# Nanobody mutations against a DUF5655 domain-containing protein

Target, a DUF5655 domain-containing protein from Bacteroidota: MPWTCPKCKRPFKHKHQAHSCVTVTVDSHFDGKNIEVRKTYDALMKRIKKFGAFNISPAIGSIMVTREGTFLAIKAKREWLDIEFLLNRELNDFRIHKTFWATKSRCAHFIRLETPDDVDDQLLLWLKESYHTYQSPQTENRKP

Starting nanobody, numbered sequentially rather than by an antibody scheme: EVQLVESGGGLVQAGGSLRLSCVASGILLSNNILAWYRQPPGNERDWVATIFFDLTDYADSVKGRFTVSRDNAKNTLYLQMNSLEPEDTATYYCWDFTSEIWGQGTLVTVSS

The predicted pose of the binder on its target:
């Protein structure tokens, strides 16, 4: 029988399955990190809020931002914020640290943000594209 | 020190199943781009499966038979292999895109 731990909210195969029960919050991702990292995160969230509805899911190692699927993942590092987003194309731009075709049609893009000023209009256009273009085949098939 | 350690390989008859594990230390795997590759005897390393966020993708030769998954609390990547065929015989490696680190591999032998 499937079971969700009441403390950490993670699903497991067996009731009371032994595990490393760690509660993660958005705030906990920024413990012990330069204040600029949190300010950059806050600036980013403020700007993407205007795209429309989405959920924020803090996980071990990253903060996931999802609509129908994940369109943005955020990793707080000691001195910067690493972000990852998906497009149906590969960008060729000096701000893109890395790319990787995670599936046949979805390319992951990696950008490092060091200060709130790095959250600029061009980044927001790419993130808005990610927000609007993610569609799984299962999700499309389930919508009329 | 960052390490990836595969386990769960062995000898299995065609039609059988195995579950491979890849345990990481020194790095959190959670939500990274993670992949399984395999190297058949005398051949190059071939891509098998990738997991990233909620997304999975598979090589055509294993699609429908293999399932990649992860357990973030255990810092472990899995590959469930069902309906195994002799052509699946290979050393299987896990790989983390961010660190670019490979595991040492675990051998799977499928007998006819």

All structures and outcomes here were computed predictions, not measurements of binding.

## S30N, N32H and W95Y

The mutant with S30N and N32H in CDR1 and W95Y in CDR3 was a poorer predicted binder than the starting design. Ser30 and Asn32 had hydrogen-bonded to the target's Ile60 backbone and Lys75, respectively, while Trp95 lay against its Phe100. The mutant could not be placed reliably, leaving the cause open.

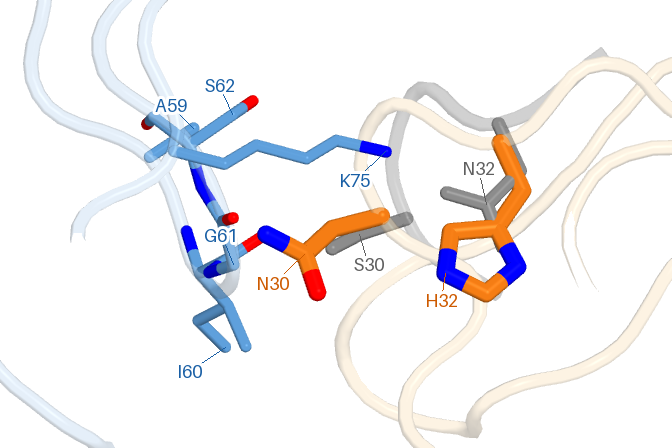
S30N and N32H overlaid on the earlier pose near target Ile60 and Lys75, with old side chains gray, new ones orange and target residues blue. Throughout, dashed lines are the polar contacts of just the one model drawn; the text goes by what most predictions agree on, which may be fewer bonds.

## F97W and T98Q

F97W and T98Q, both in CDR3, left predicted binding about unchanged and were not kept. The larger Trp97 retained contact with target Lys98, Phe100 and Phe110 and reached Glu84 and Thr99, while Gln98 hydrogen-bonded to that glutamate. However, the pose shifted and binder residues 31, 33 and 52 lost some packing, perhaps cancelling the gains.

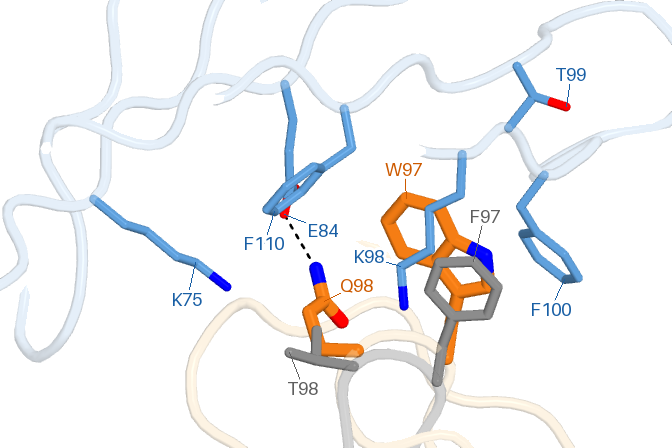
F97W and T98Q beside target Glu84, Lys98, Phe100 and Phe110.

## N31A

N31A in CDR1 was predicted to weaken binding. Asn31 had hydrogen-bonded to target Ser62 and rested on Met64. Alanine lacks the amide, but without a dependable model of the complex, the reason for the decline remained uncertain.

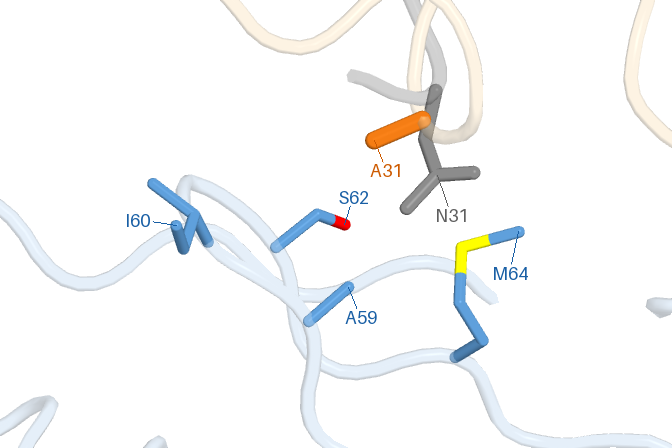
N31A near target Ser62 and Met64.

## N31G

The predicted effect of N31G was neutral, so Asn31 stayed. Gly31 only grazed the target, but binder Ser30 picked up a hydrogen bond to target Ser62, and binder Leu28 reached target Gly61. Glycine's flexibility may have let the loop compensate in a way that alanine did not.

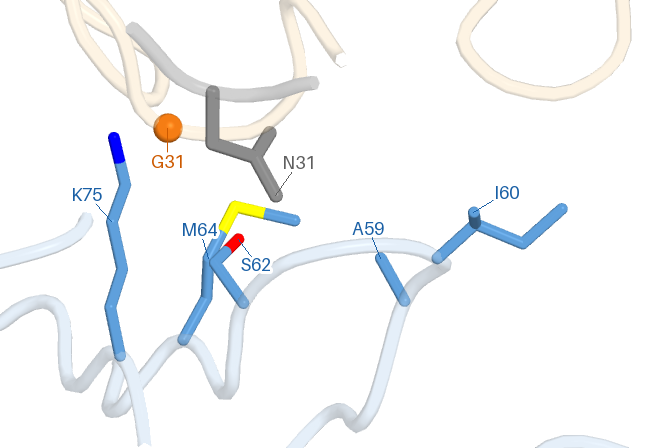
N31G with target Ser62, Met64 and Lys75.

## S30K, N31Y and T56I

Combining S30K and N31Y with T56I in CDR2 had a negative predicted effect. Thr56 had scarcely met target Thr103, whereas both CDR1 residues had hydrogen-bonded to the target's Ile60–Ser62 loop. Bulkier side chains may have fitted poorly there, though no trustworthy pose emerged to show it.

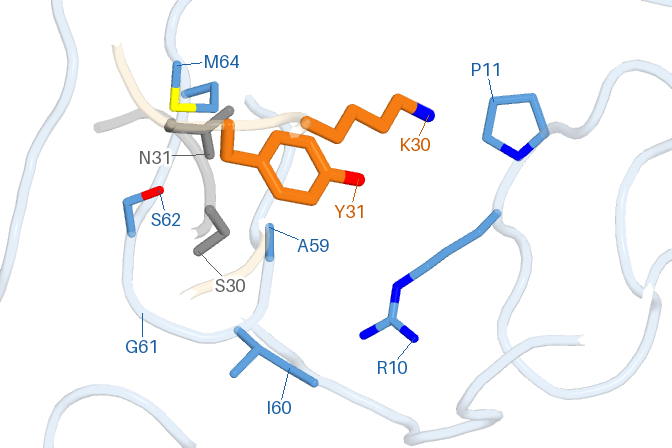
N31Y and S30K near target Ile60, Ser62 and Met64.

## F52Y

F52Y in CDR2 was predicted to strengthen binding greatly, and this mutant became the working design. The ring still sat against Leu86, Ala102 and Ala108 on the target's strands, and the added hydroxyl hydrogen-bonded to target Glu84. The gain probably came from giving that carboxylate a partner without sacrificing hydrophobic packing.

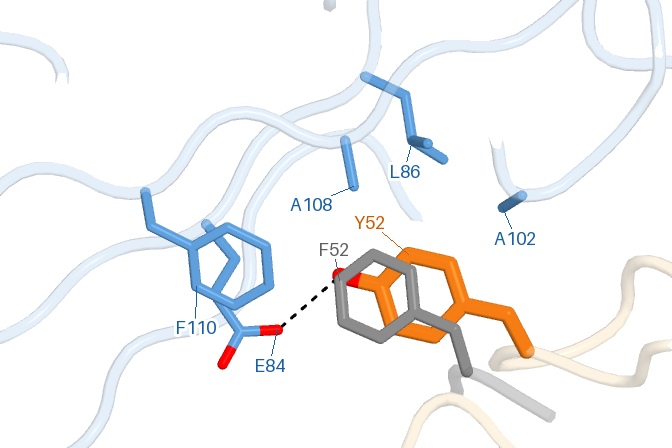
F52Y among target Glu84, Leu86, Ala102 and Ala108.

## S30D and F53L

Adding S30D and F53L gave a better predicted binder, and both joined the working design. Ser30 had by then only brushed target Ile60. Asp30 hydrogen-bonded to the backbone of target Gly61 and Ser62 and to the serine side chain, plausibly because a carboxylate readily accepts bonds from backbone amides and hydroxyls. In CDR2, the smaller Leu53 kept target Met64 and Thr70 but gave up Ala73 and Leu86. Neither mutation was tested alone.

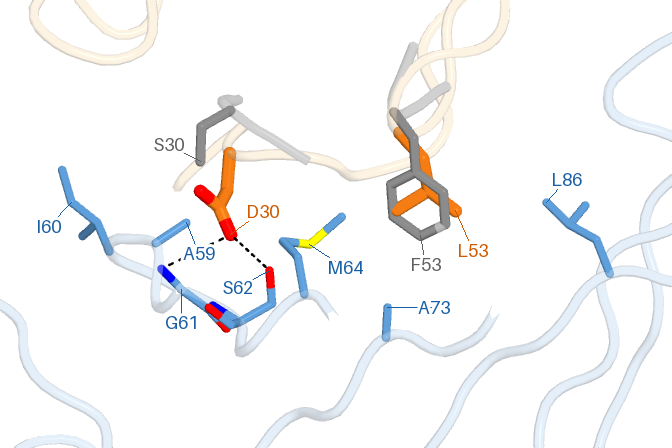
F53L and S30D with target Gly61, Ser62, Met64 and Leu86.

## L29D, N31A and T98F

Together, L29D, N31A and T98F made little difference to predicted binding and were set aside. Leu29 in CDR1 and Thr98 had lacked stable target contacts. In a shifted pose, Asp29 hydrogen-bonded to target Gly61 and Ser62, Ala31 stayed on target Met64, and Phe98 met target Phe110. Binder Asp30 lost its bonds to the same loop's backbone, so one aspartate seemed to replace the other.

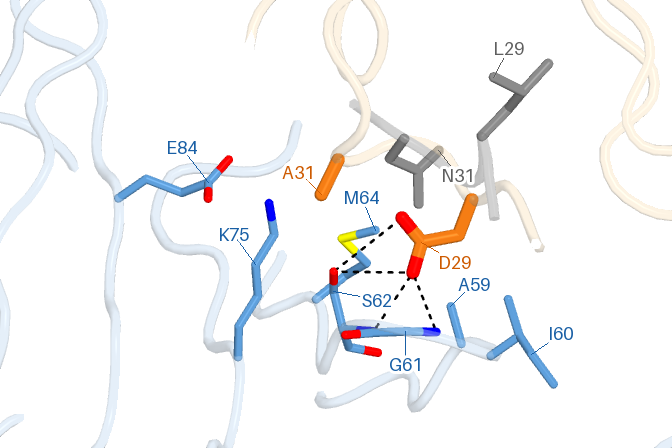
L29D and N31A near target Gly61, Ser62 and Met64, with the old binder overlaid on the new pose.

## D30R, N31V and F97I

The predicted effect of D30R, N31V and F97I was strongly negative. The mutations removed the carboxylate that had held target Gly61 and Ser62, the asparagine on target Met64, and the ring against target Lys98, Phe100 and Phe110. Any of these could have mattered, but the mutant's placement was too uncertain to tell.

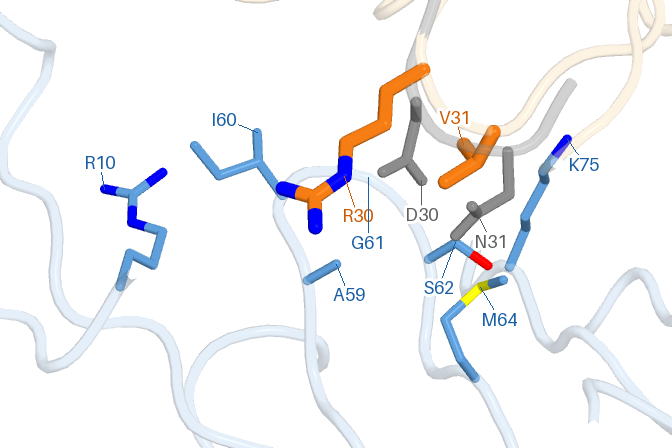
D30R and N31V beside target Gly61, Ser62 and Met64.

## N31A and T98F

Pairing N31A with T98F produced a poorer predicted binder. Ala31 moved from target Met64 to Gly61 and Lys75, and Phe98 touched target Phe110. Binder Asp30 traded its bonds to target Ser62 for one to the Ile60 backbone. Since the same pair had been neutral alongside L29D, Asp29 appeared to compensate, possibly by holding that serine.

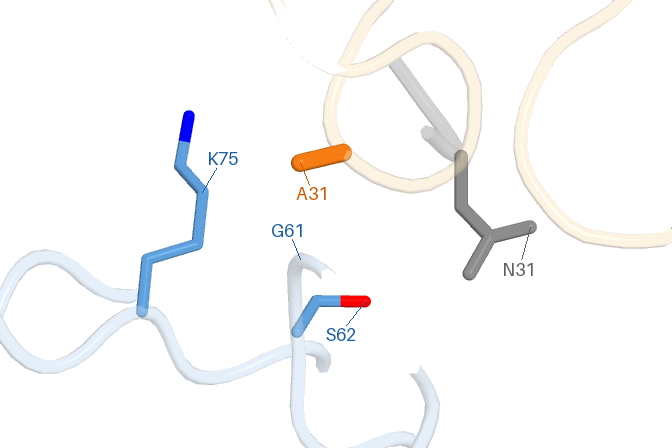
N31A near target Gly61, Ser62 and Lys75, with the old binder overlaid on the new pose.

## N31A beside Asp30

N31A alone, now made in the working design, was predicted to weaken binding. Packing against target Met64 faded to a glancing contact, and binder Asp30 again exchanged target Ser62 for the Ile60 backbone. Asn31 may therefore have helped to position its neighbour.

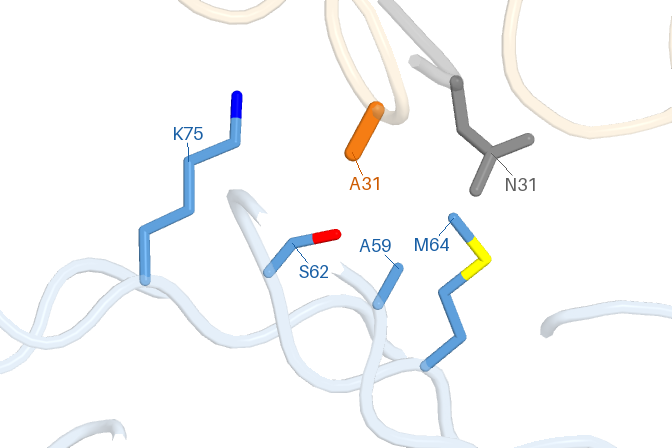
N31A with target Ser62, Met64 and Lys75.

## L28Y, D30M and Y58F

The L28Y, D30M and Y58F mutant was a much poorer predicted binder. Tyr28 kept target Ile60 and added Gly61, while CDR2 position 58 lost its backbone hydrogen bond to target Lys104. Met30 lay against target Ala59 and Met64 but made none of the aspartate's hydrogen bonds. Nonpolar contact seemed an inadequate substitute, although the mutations were not separated.

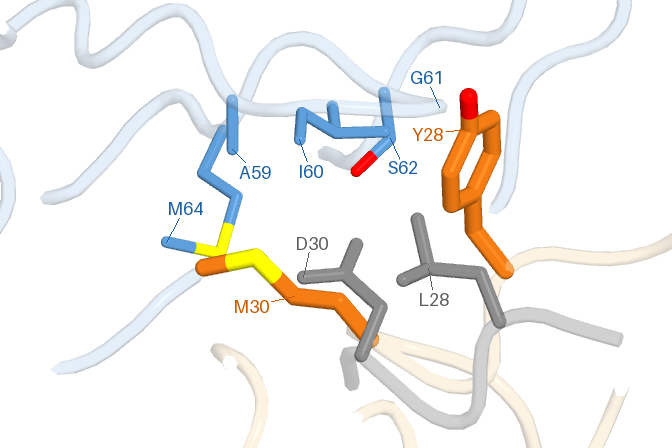
D30M and L28Y along target Ala59, Ile60, Gly61 and Met64.

## L28Q, D54N and T56A

L28Q with the CDR2 mutations D54N and T56A had a large negative predicted effect. Gln28 still touched target Ile60, and position 56 remained peripheral. Asp54 had packed against and hydrogen-bonded to target Tyr134, whereas the uncharged Asn54 bonded to target Gln135. Binder Asp30 also lost a bond to target Ser62, and binder Leu53 left target Met64. These scattered changes pointed to no single cause.

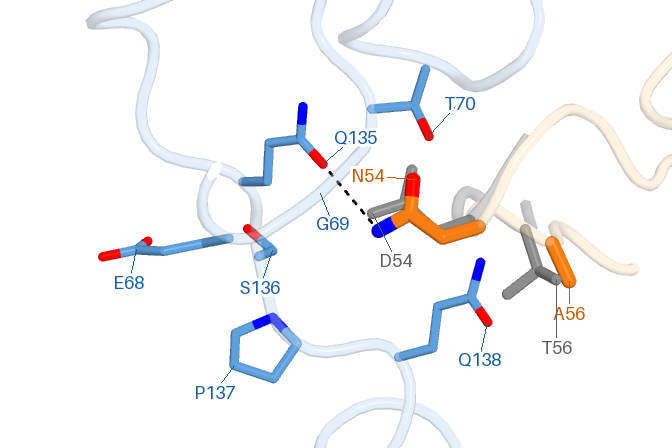
D54N and T56A near target Thr70, Gln135 and Gln138.

## Y52P and L53T

Y52P and L53T were predicted to weaken binding severely. No credible pose was found, but proline offers neither the ring that had covered target Leu86 nor the hydroxyl that had reached Glu84, and it may have distorted CDR2. Threonine also has less hydrophobic surface than leucine for target Met64 and Thr70.

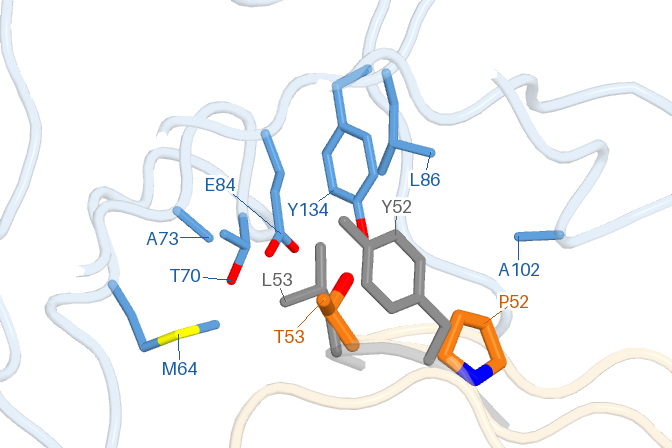
Y52P and L53T overlaid on the earlier pose near target Met64, Glu84 and Leu86.

## D30S, Y52F and L53R

Two reversions, D30S and Y52F, combined with L53R to give a far poorer predicted binder. Ser30 bonded to the target's Ile60 backbone instead of Gly61 and Ser62, and Phe52 kept its packing but lost the bond to target Glu84. Arg53 stayed on target Met64 and Thr70 and formed a salt bridge with Glu84, which apparently could not offset the losses.

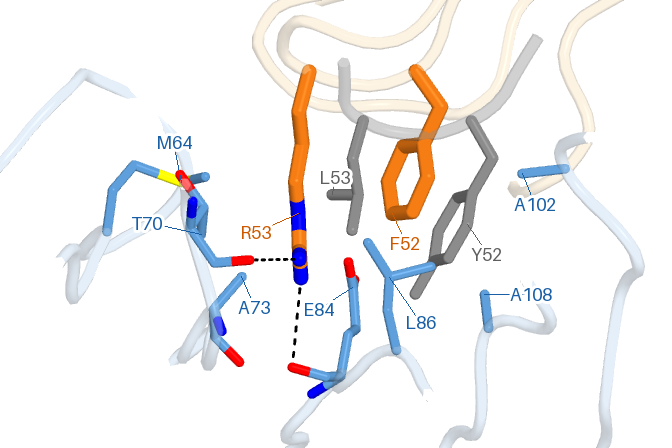
L53R and Y52F among target Met64, Thr70, Glu84 and Leu86.

## T98F

On its own, T98F had a strongly negative predicted effect. Phe98 reached target Phe110, where threonine had made no lasting contact, but the pose shifted and binder Asp30 lost its backbone partners at target Gly61 and Ser62. A new contact in CDR3 thus seemed to come at the expense of CDR1.

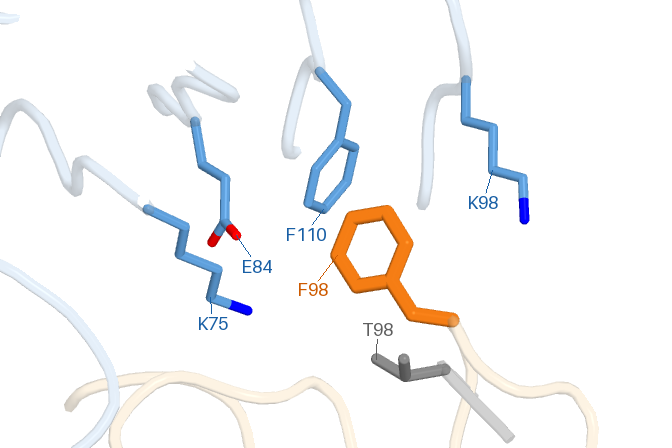
T98F beside target Lys98 and Phe110.

## L29D, N31A and D54E

L29D, N31A and D54E were together predicted to strengthen binding and entered the working design. Asp29 took over from Asp30 in hydrogen-bonding to target Gly61 and Ser62, while Ala31 remained on target Met64. The longer Glu54 left target Tyr134 to lie against Gly69 and hydrogen-bond to Thr70. Binder Ile27, Thr50 and Ala73 gained packing with target Ile60, Phe100 and Phe12, respectively. The earlier neutral mutant with Asp29 differed at both 54 and 98, so Glu54 could not take sole credit.

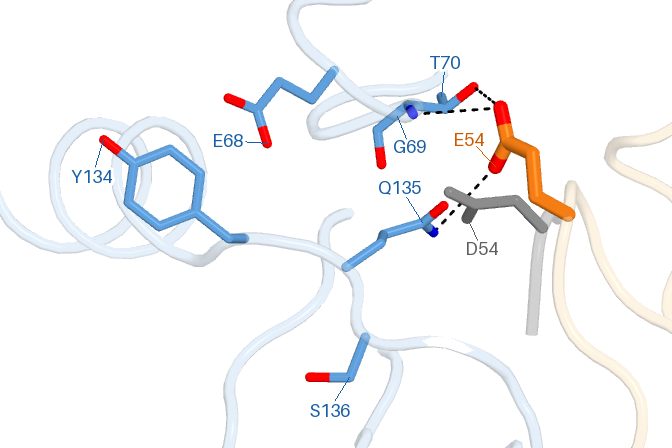
D54E with target Gly69, Thr70 and Tyr134.

## D30G, L53F and Y58M

D30G, L53F and Y58M made a poorer predicted binder than the new working design. Position 30 only skimmed target Met64 before and after, Phe53 regained target Ala73 and Leu86, and the Met58 backbone bonded to target Lys104. Those contacts did not explain the decline, which may instead have reflected packing lost by binder Ala31, Thr50 and Ala73.

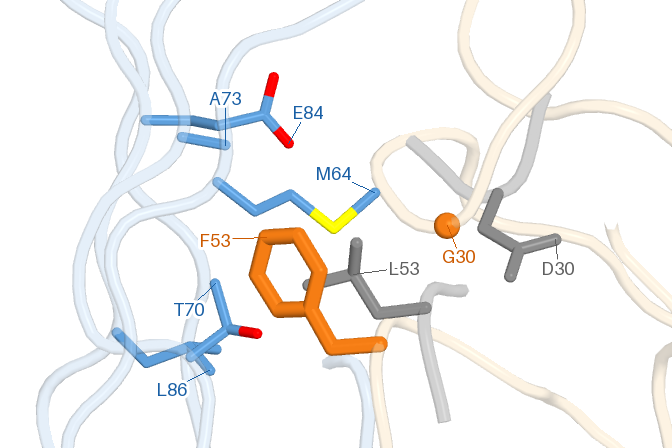
L53F and D30G near target Met64, Thr70, Ala73 and Leu86.

## The resulting design and the target's preferences

The best design carried L29D, S30D, N31A, F52Y, F53L and D54E. It was a far better predicted binder than the starting nanobody, with a confidently modelled interface.

Final sequence: EVQLVESGGGLVQAGGSLRLSCVASGILDDANILAWYRQPPGNERDWVATIYLELTDYADSVKGRFTVSRDNAKNTLYLQMNSLEPEDTATYYCWDFTSEIWGQGTLVTVSS

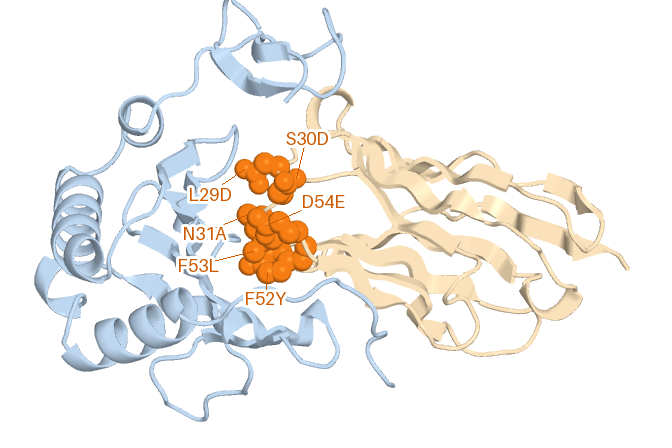
The whole final complex, with the target pale blue, the binder pale orange and side chains that differ from the start as orange spheres.

The predictions favored hydrophobic side chains over the target's strands, with hydrogen bonds alongside. The clearest case was tyrosine at binder position 52, covering target Leu86, Ala102 and Ala108 while bonding to Glu84. Binder Ile33, Trp95 and Phe97 gathered around target Phe100, and Leu53 lay on target Met64 and Thr70, though their individual contributions were not isolated. At the target's loops, the favored combinations had an aspartate at binder position 29 or 30 facing target Gly61 and Ser62, and an acidic residue at 54, finally a glutamate reaching target Thr70.

The predictions argued against phenylalanine at binder position 98, alanine at 31 without Asp29, and combinations that removed Tyr52 or put long side chains at 30. Extra contacts often brought no predicted benefit when established ones were lost elsewhere.